# Shaping a nanobody against a fatty acid desaturase

A glutamate stands out on one strand of the target, a fatty acid desaturase, where it meets both side chains and backbone of the nanobody's CDR2 loop. All structures and binding outcomes here come from computation rather than measurement.

Target sequence: MDFIDVNAIRNWHAHVYFDAASRDAAWTFRQTIEARFGAIIELGRFHERPVGPHPAWSYQIAFGAAQFDEIVPWLVLNHGALDIFLHPNTGDDLRDHRDSAVWIGKSYALNLDALAR

Starting nanobody: QVQLQESGGGLVQPGSSLRLSCAASGFDFDEYYMHWVRQAPGKGPEWVSSISGRRRFTNYATSVKGRFSISRDNPSKTLYLQMNSLRPEDSAVYYCARNEDGDIWIFPGSYYYRGQGTQVTVSS

This is the structural model for those sequences.
């Protein structure tokens, strides 16, 4: 079995999951992330509907490998009741979301049909 | 409502440069990954390059890496592709493209909005 070099990772996405009940908490958390990390990330749209493979409402935090050790531990410690789906981007969307998934909090079943794009 | 208009193509010799432009309207341009996709006669679409909404992340197909440069100007809602060291195999119709879902994909996938395209022909 061949191992994949970490240099195959182009960047990382962390998706903060929420719903109508947790919307305000998710928005406040997003504002905190922007204030602390805005200069080193790309913070995505606040999706009040499921998009792509995500079975919940969500927003995305995009960051590079150089920012991983600052951002990910902070998310691990501070996510509260919001669940976070973290995955690399290597060019293989199915593998990245299905096989390389990292969950902070509760895990979810992804919409795998969206990954067959 | 989504409108994309490519321009800047032409007939050039191998080794030449071209700069493609894409005027975008009908959506919040800076919130979307934008892409270049090309299609040669008798072939399927081929992804060329992508750029994130805030320009932090760019990606290139192996065949163009080091020769092509993607950029965007968010105030003018314009996407660019600088193509250097052009080769005959770069000949294609070039389309700018936007994902259906916006910011969650670094590639356009099978479902994307595109314009009418601009022809690039590289012939010796």
């Amino acid at each position: 079995m061949d191992f994949i070099d970490v240099n195959a990772i182009r960047n990382w996405h962390a998706h903060v999951y929420f719903d109508a009940a947790s919307r305000d908490a998710a928005w406040t958390f997003r504002q905190t992330i922007e204030a602390r990390f805005g200069a080193i990330i790309e913070l995505g749209r606040f999706h009040e509907r499921p998009v792509g493979p995500h079975p919940a409402w969500s927003y995305q935090i995009a960051f590079g490998a150089a920012q991983f050790d600052e951002i990910v531990p902070w998310l691990v410690l501070n996510h509260g009741a919001l669940d976070i789906f973290l995955h690399p981007n290597t060019g293989d969307d199915l593998r990245d979301h299905r096989d390389s998934a990292v969950w902070i909090g509760k895990s979810y079943a992804l919409n795998l049909d969206a990954l067959a794009r | 409502q989504v409108q994309l208009q490519e321009s800047g193509g032409g007939l050039v010799q191998p080794g030449s440069s071209l700069r493609l432009s894409c005027a975008a309207s009908g959506f919040d341009f800076d919130e979307y990954y934008m892409h270049w996709v090309r299609q040669a006669p008798g072939k399927g679409p081929e992804w060329v390059s992508s750029i994130s909404g805030r320009r932090r992340f760019t990606n290139y197909a192996t065949s163009v890496k080091g020769r092509f440069s993607i950029s965007r100007d968010n105030p003018s809602k314009t996407l660019y592709l600088q193509m250097n060291s052009l080769r005959p195999e770069d000949s294609a119709v070039y389309y700018c493209a936007r994902n259906e879902d916006g910011d969650i994909w670094i590639f356009p996938g099978s479902y994307y909005y595109r314009g009418q395209g601009t022809q690039v022909t590289v012939s010796s």

Residues are numbered sequentially along each chain, not by an antibody scheme. The glutamate is target Glu42. Elsewhere, the binder's CDR1 meets target Arg45, while CDR3 reaches target His47, Val51 and Gln60. Each mutant is made from and compared with the reference, the best design so far, initially the starting nanobody. All substitutions are in the binder.

## 1. Positions 57, 99 and 104

What is the outcome with tryptophan in place of Phe57, glutamine in place of Asn99 and threonine in place of Ile104?

Prediction: Impaired binding, so the reference stays.

In CDR2, Phe57 rests against target Asn11, Glu42, Ala62 and Phe63. In CDR3, Asn99 has no lasting contact and Ile104 only grazes the target. The mutant cannot be placed reliably. Tryptophan may be too bulky here, but the three effects cannot be separated.

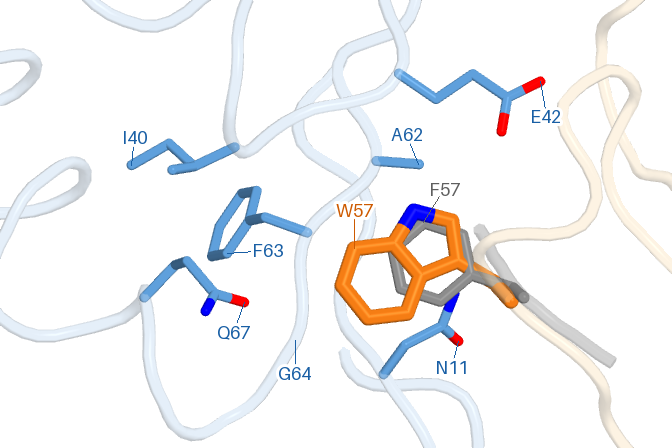
Tryptophan (orange) in place of Phe57 (gray), with target residues in blue, including Asn11, Glu42, Ala62 and Phe63. Throughout, dashed lines are the polar contacts of just the one model drawn; a bond that most other predictions lack is treated as absent in the text.

## 2. Position 56

Is modelled binding lower or higher with glycine in place of Arg56?

Prediction: Much higher. This mutant becomes the reference.

Arg56 in CDR2 hydrogen-bonds to the backbone of target Ala39 and lies along Ile40, Ile41 and Glu42, whereas glycine merely brushes Glu42. However, binder Arg55 takes over the Ala39 bond and the Ile41 contact, and the backbone of binder Thr58 gains a bond to target Arg10. Glycine's flexibility probably lets the loop settle better, outweighing some packing lost by binder Arg54 and Phe57.

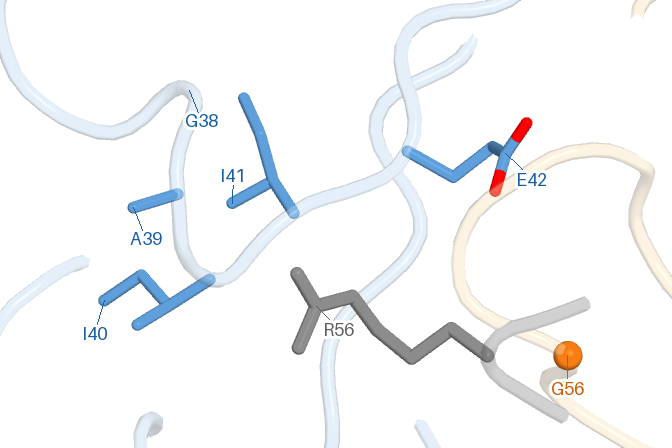
Glycine in place of Arg56, beside target Gly38 through Glu42.

## 3. Position 54

Is the mutant with asparagine in place of Arg54 worth pursuing?

Prediction: No, it is expected to bind far worse.

Arg54 in CDR2 hydrogen-bonds to target Glu42 through its backbone. Asparagine could in principle do the same, yet the mutant finds no dependable binding position. The contacts do not explain this loss.

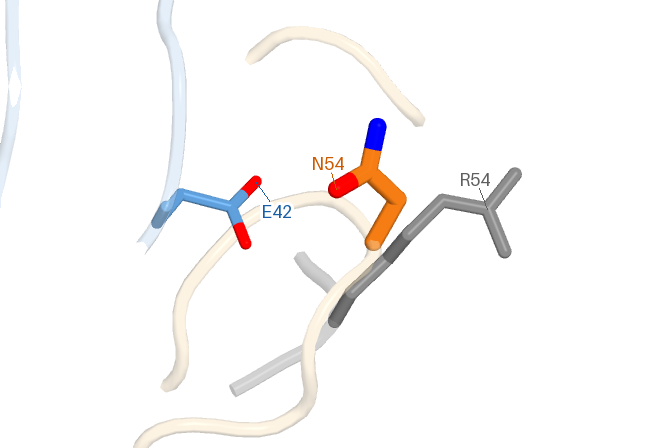
Asparagine in place of Arg54, with target Glu42.

## 4. Position 55

Does leucine in place of Arg55 make the modelled binder stick better?

Prediction: No, it makes binding worse.

Arg55 in CDR2 hydrogen-bonds to the backbone of target Gly38, Ala39 and Ile41. Leucine still touches Ile41 and Glu42 and keeps the backbone bond to Glu42, but its hydrocarbon side chain cannot donate hydrogen bonds. Binder Thr58 and Asn59 also lose bonds around target Arg10 and Asn11. Extra packing by binder Phe57 apparently fails to compensate.

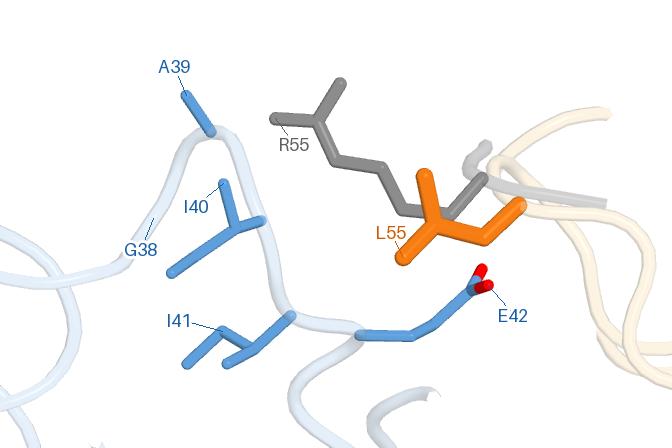
Leucine in place of Arg55, alongside target Gly38 through Glu42.

## 5. Position 104

How does binding fare with serine in place of Ile104?

Prediction: Improved binding. Serine is carried into the new reference.

Before the substitution, this CDR3 isoleucine leans on target His47 and Val51. Serine exchanges those contacts for a hydrogen bond to target Gln60, suggesting that a small hydroxyl paired with the amide is worth more here than nonpolar bulk. Threonine also has a hydroxyl, but its companion substitutions in mutant 1 obscure its effect.

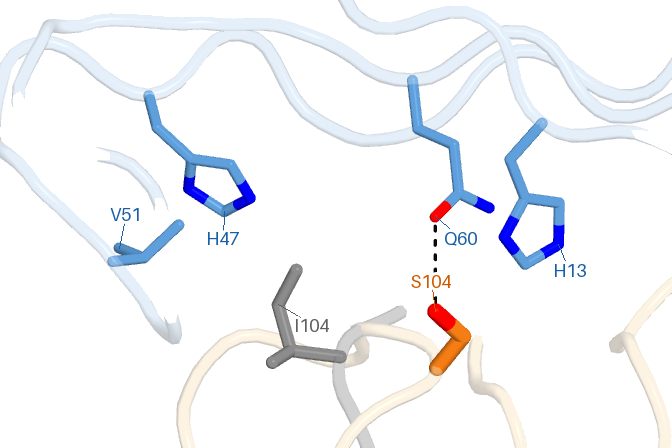
Serine in place of Ile104, among target His13, His47, Val51 and Gln60.

## 6. Positions 101, 103 and 104

Does computed binding fall or rise with leucine in place of Asp101 and glutamine in place of both Asp103 and Ser104?

Prediction: It falls sharply, and the reference is kept.

In the reference's CDR3, Asp101 forms a salt bridge with target Arg49, Asp103 hydrogen-bonds to target His47, and Ser104 to target Gln60. The mutant yields no trustworthy complex. Leucine cannot form the salt bridge, and the longer glutamines may overshoot their partners, though no single cause is isolated.

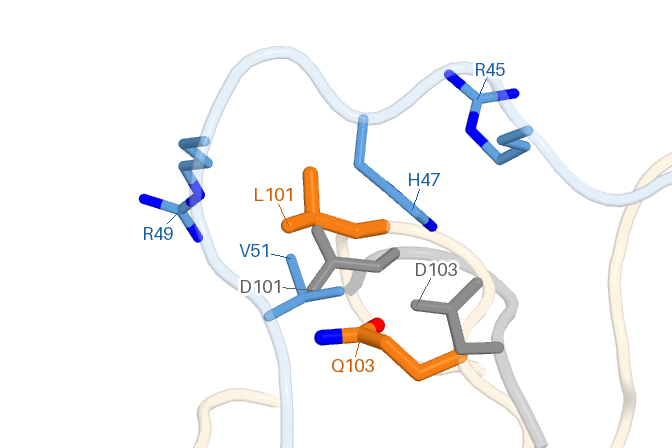
Leucine in place of Asp101 and glutamine in place of Asp103, with target Arg45, His47, Arg49 and Val51.

## 7. Positions 32, 53 and 58

Is it worth pursuing glutamate in place of Tyr32, asparagine in place of Gly53 and tyrosine in place of Thr58?

Prediction: No, this combination is expected to bind much worse.

Tyr32 in CDR1 lies against target Arg45 and hydrogen-bonds to it. In CDR2, the Gly53 backbone bonds to target Glu42, and Thr58 to target Arg10 and Asn11. The mutant's placement is uncertain. Larger side chains could distort CDR2, or the lost aromatic ring could matter.

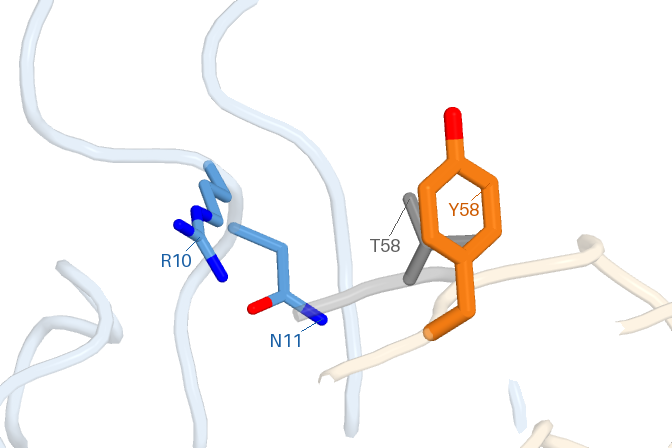
Tyrosine in place of Thr58, beside target Arg10 and Asn11.

## 8. Positions 99, 103 and 107

Would you expect the binder to stick better with glycine in place of Asn99, leucine in place of Asp103 and glycine in place of Phe107?

Prediction: Yes, binding improves. All three CDR3 substitutions enter the reference.

Leu103 gives up aspartate's hydrogen bond to target His47 but nestles against both His47 and Val51. Gly107 loses phenylalanine's contacts with target Gly52 and Ala114, while position 99 has no persistent contact before or after. Binder Tyr32 also loses its hydrogen bond to target Arg45. Leucine's nonpolar packing or a more flexible loop could explain the gain, but the credit belongs to the set.

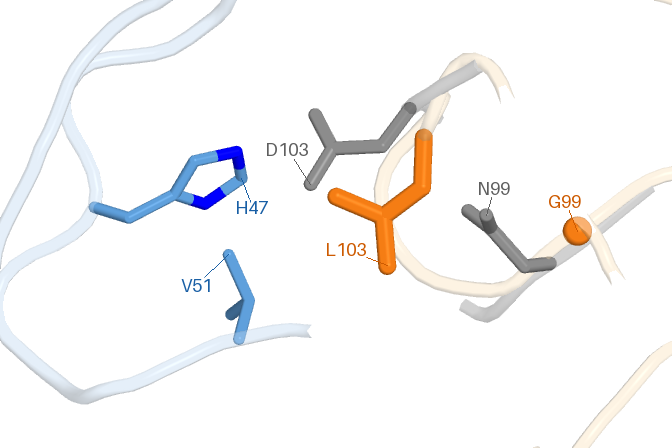
Leucine in place of Asp103 and glycine in place of Asn99, with target His47 and Val51.

## 9. Position 57

How would you characterise the effect of isoleucine in place of Phe57?

Prediction: Severely impaired binding, so phenylalanine stays.

The reference's ring sits against target Asn11, Glu42, Ala62 and Phe63. With isoleucine, no convincing bound arrangement emerges. Hydrophobicity alone seems insufficient: a shorter, branched side chain probably cannot cover the same surface as a flat ring.

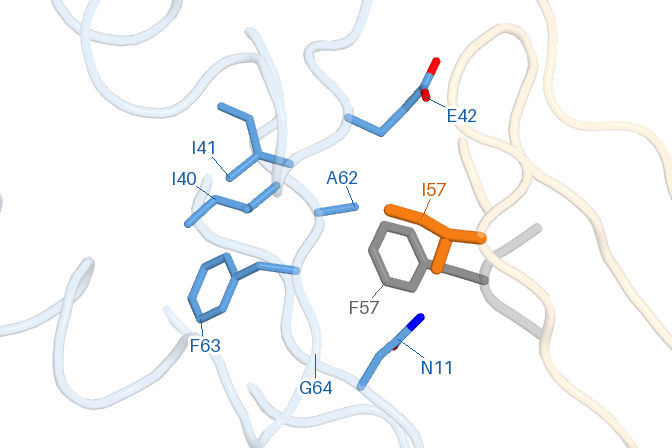
Isoleucine in place of Phe57, near target Asn11, Glu42, Ala62 and Phe63.

## 10. Position 57

Is modelled binding lower or higher with arginine in place of Phe57?

Prediction: Far lower.

Arginine might seem a partner for target Glu42, but this mutant also lacks a reliable fit. A flexible, charged chain probably suits target Ala62 and Phe63 poorly. Together with the isoleucine result, this points to a preference for phenylalanine's shape as well as its nonpolar character.

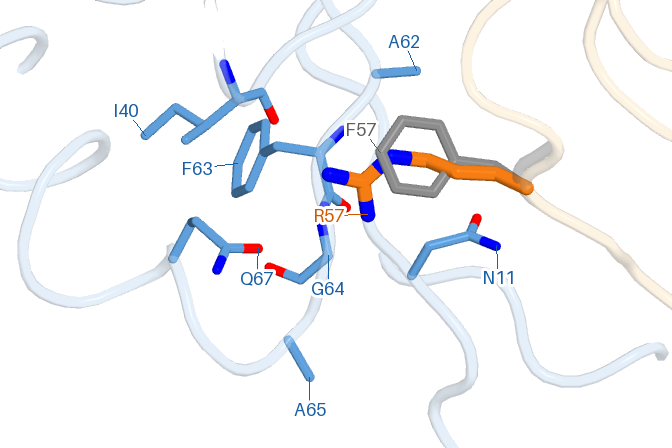
Arginine in place of Phe57, overlaid on the reference's pose, with target Asn11, Ala62 and Phe63.

## 11. Positions 100, 105 and 106

Is a mutant with tryptophan in place of Glu100, tyrosine in place of Trp105 and tryptophan in place of Ile106 worth pursuing?

Prediction: No, its computed binding is far worse.

In CDR3, Tyr105 trades tryptophan's contact with target Ala114 for contacts with Gly52, Pro53 and Leu115, including a hydrogen bond to the Gly52 backbone. Trp106 reaches target Arg117, where isoleucine has no stable partner, and position 100 remains unengaged. Binder Tyr32 even regains its bond to target Arg45. These contacts leave the decline unexplained: a busier interface need not be a better one.

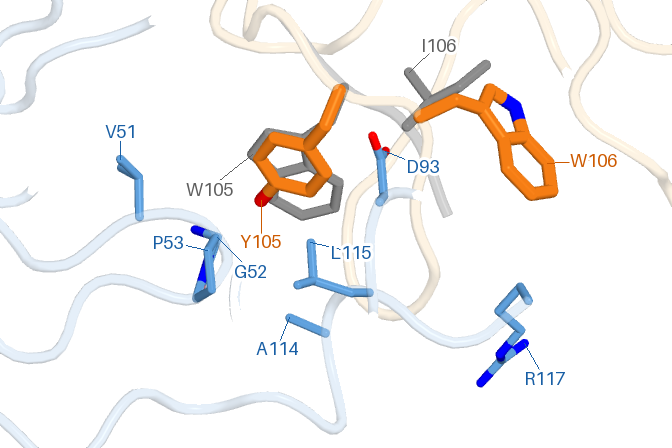
Tyrosine in place of Trp105 and tryptophan in place of Ile106, with target Gly52, Pro53, Ala114, Leu115 and Arg117.

## 12. Position 31

Should the binder stick better with aspartate in place of Glu31?

Prediction: No, binding stays roughly where it is, and the reference keeps glutamate.

Both versions of this CDR1 residue hydrogen-bond to target Arg45 through their backbone. That is probably why shortening the side chain while keeping its charge matters little.

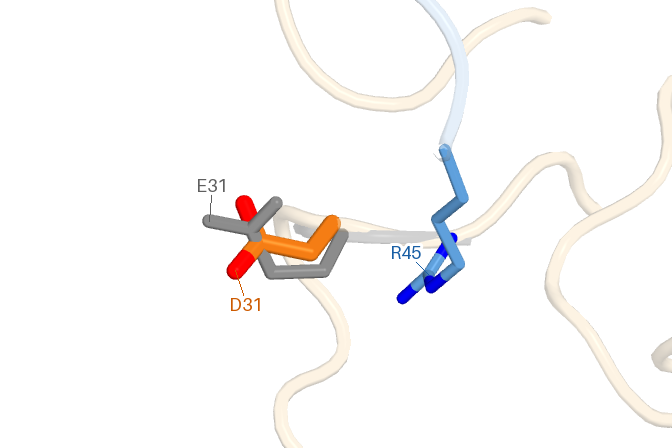
Aspartate in place of Glu31, next to target Arg45.

## 13. Position 59

What is the binding outcome with glutamine in place of Asn59?

Prediction: Greatly impaired binding.

Asn59 in CDR2 touches target Asn89 and hydrogen-bonds to the backbone of target Gly91. Glutamine offers the same amide one carbon farther out, yet the mutant has no well-defined position on the target. The extra length may spoil the bond's geometry.

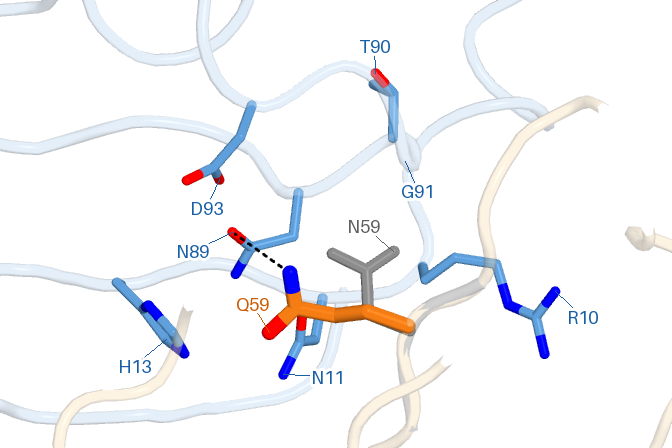
Glutamine in place of Asn59, near target Asn89, Thr90 and Gly91.

## 14. Position 52

Does computed binding weaken or strengthen with glycine in place of Ser52?

Prediction: It weakens greatly.

Ser52 in CDR2 hydrogen-bonds to target Glu42, and without it the complex cannot be modelled with confidence. A hydroxyl is a good donor to a carboxylate, so its removal is a likely cause, although glycine may also loosen the loop.

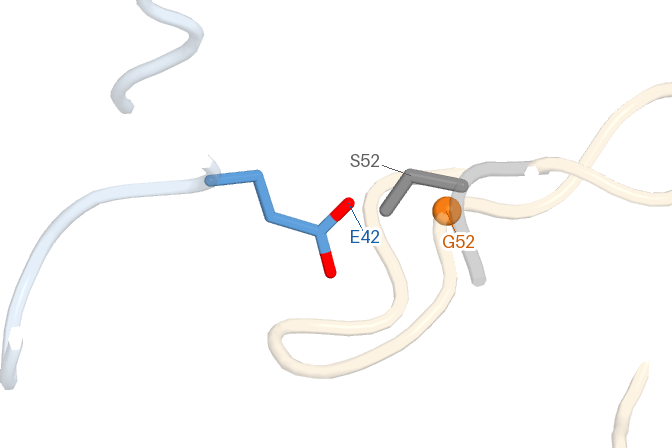
Glycine in place of Ser52, with target Glu42.

## 15. Position 59

Is serine in place of Asn59 worth pursuing?

Prediction: No, it is expected to bind far worse. The reference stands.

Serine keeps neither of asparagine's contacts with target Asn89 and Gly91. Binder Thr58 and Tyr60 lose interactions with target Arg10, which now has the like-charged binder Lys65 nearby. Binder Glu31 loses its bond to target Arg45, though binder Trp105 gains contact with target Arg117. Serine seems too short where glutamine seems too long.

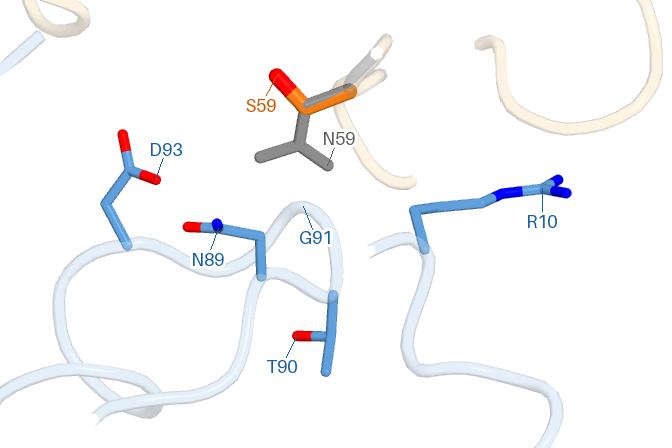
Serine in place of Asn59, with target Arg10, Asn89 and Gly91.

## The resulting design

Mutant 8 is the best overall, with a confidently modelled interface and far better predicted binding than the start. It carries glycine in place of Arg56, Asn99 and Phe107, leucine in place of Asp103 and serine in place of Ile104.

Final nanobody: QVQLQESGGGLVQPGSSLRLSCAASGFDFDEYYMHWVRQAPGKGPEWVSSISGRRGFTNYATSVKGRFSISRDNPSKTLYLQMNSLRPEDSAVYYCARGEDGLSWIGPGSYYYRGQGTQVTVSS

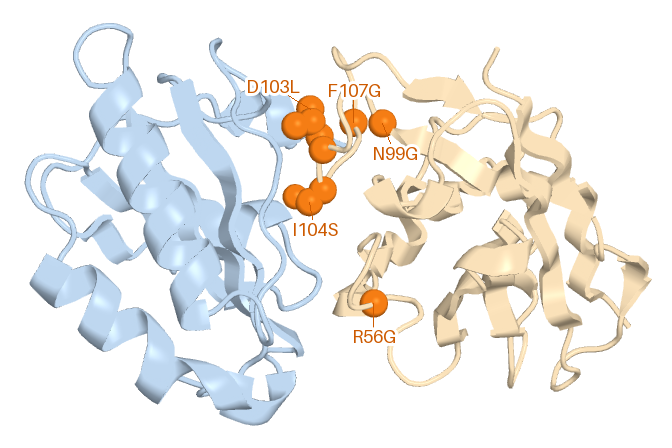
The whole final complex, with the target pale blue, the binder pale orange and side chains that differ from the start as orange spheres.

## What this target wants

The predictions favor a closely fitted CDR2: a hydroxyl at 52 for target Glu42, arginine at 55 for the target backbone around Ala39, phenylalanine at 57 against target Ala62 and Phe63, and asparagine at 59 to reach target Gly91. They also favor keeping arginine at 54 and using glycine at 56, apparently so that Arg55 can engage.

In CDR3, they favor a small hydrogen-bonding serine at 104 for target Gln60. An acid at 101 for target Arg49 and leucine at 103 against target His47 and Val51 also look suitable, although that evidence comes from combined substitutions.

They argue against removing CDR2's hydrogen-bond donors at 52 and 55, changing side-chain length at 59, replacing the ring at 57, or combining bulky aromatic substitutions in CDR3.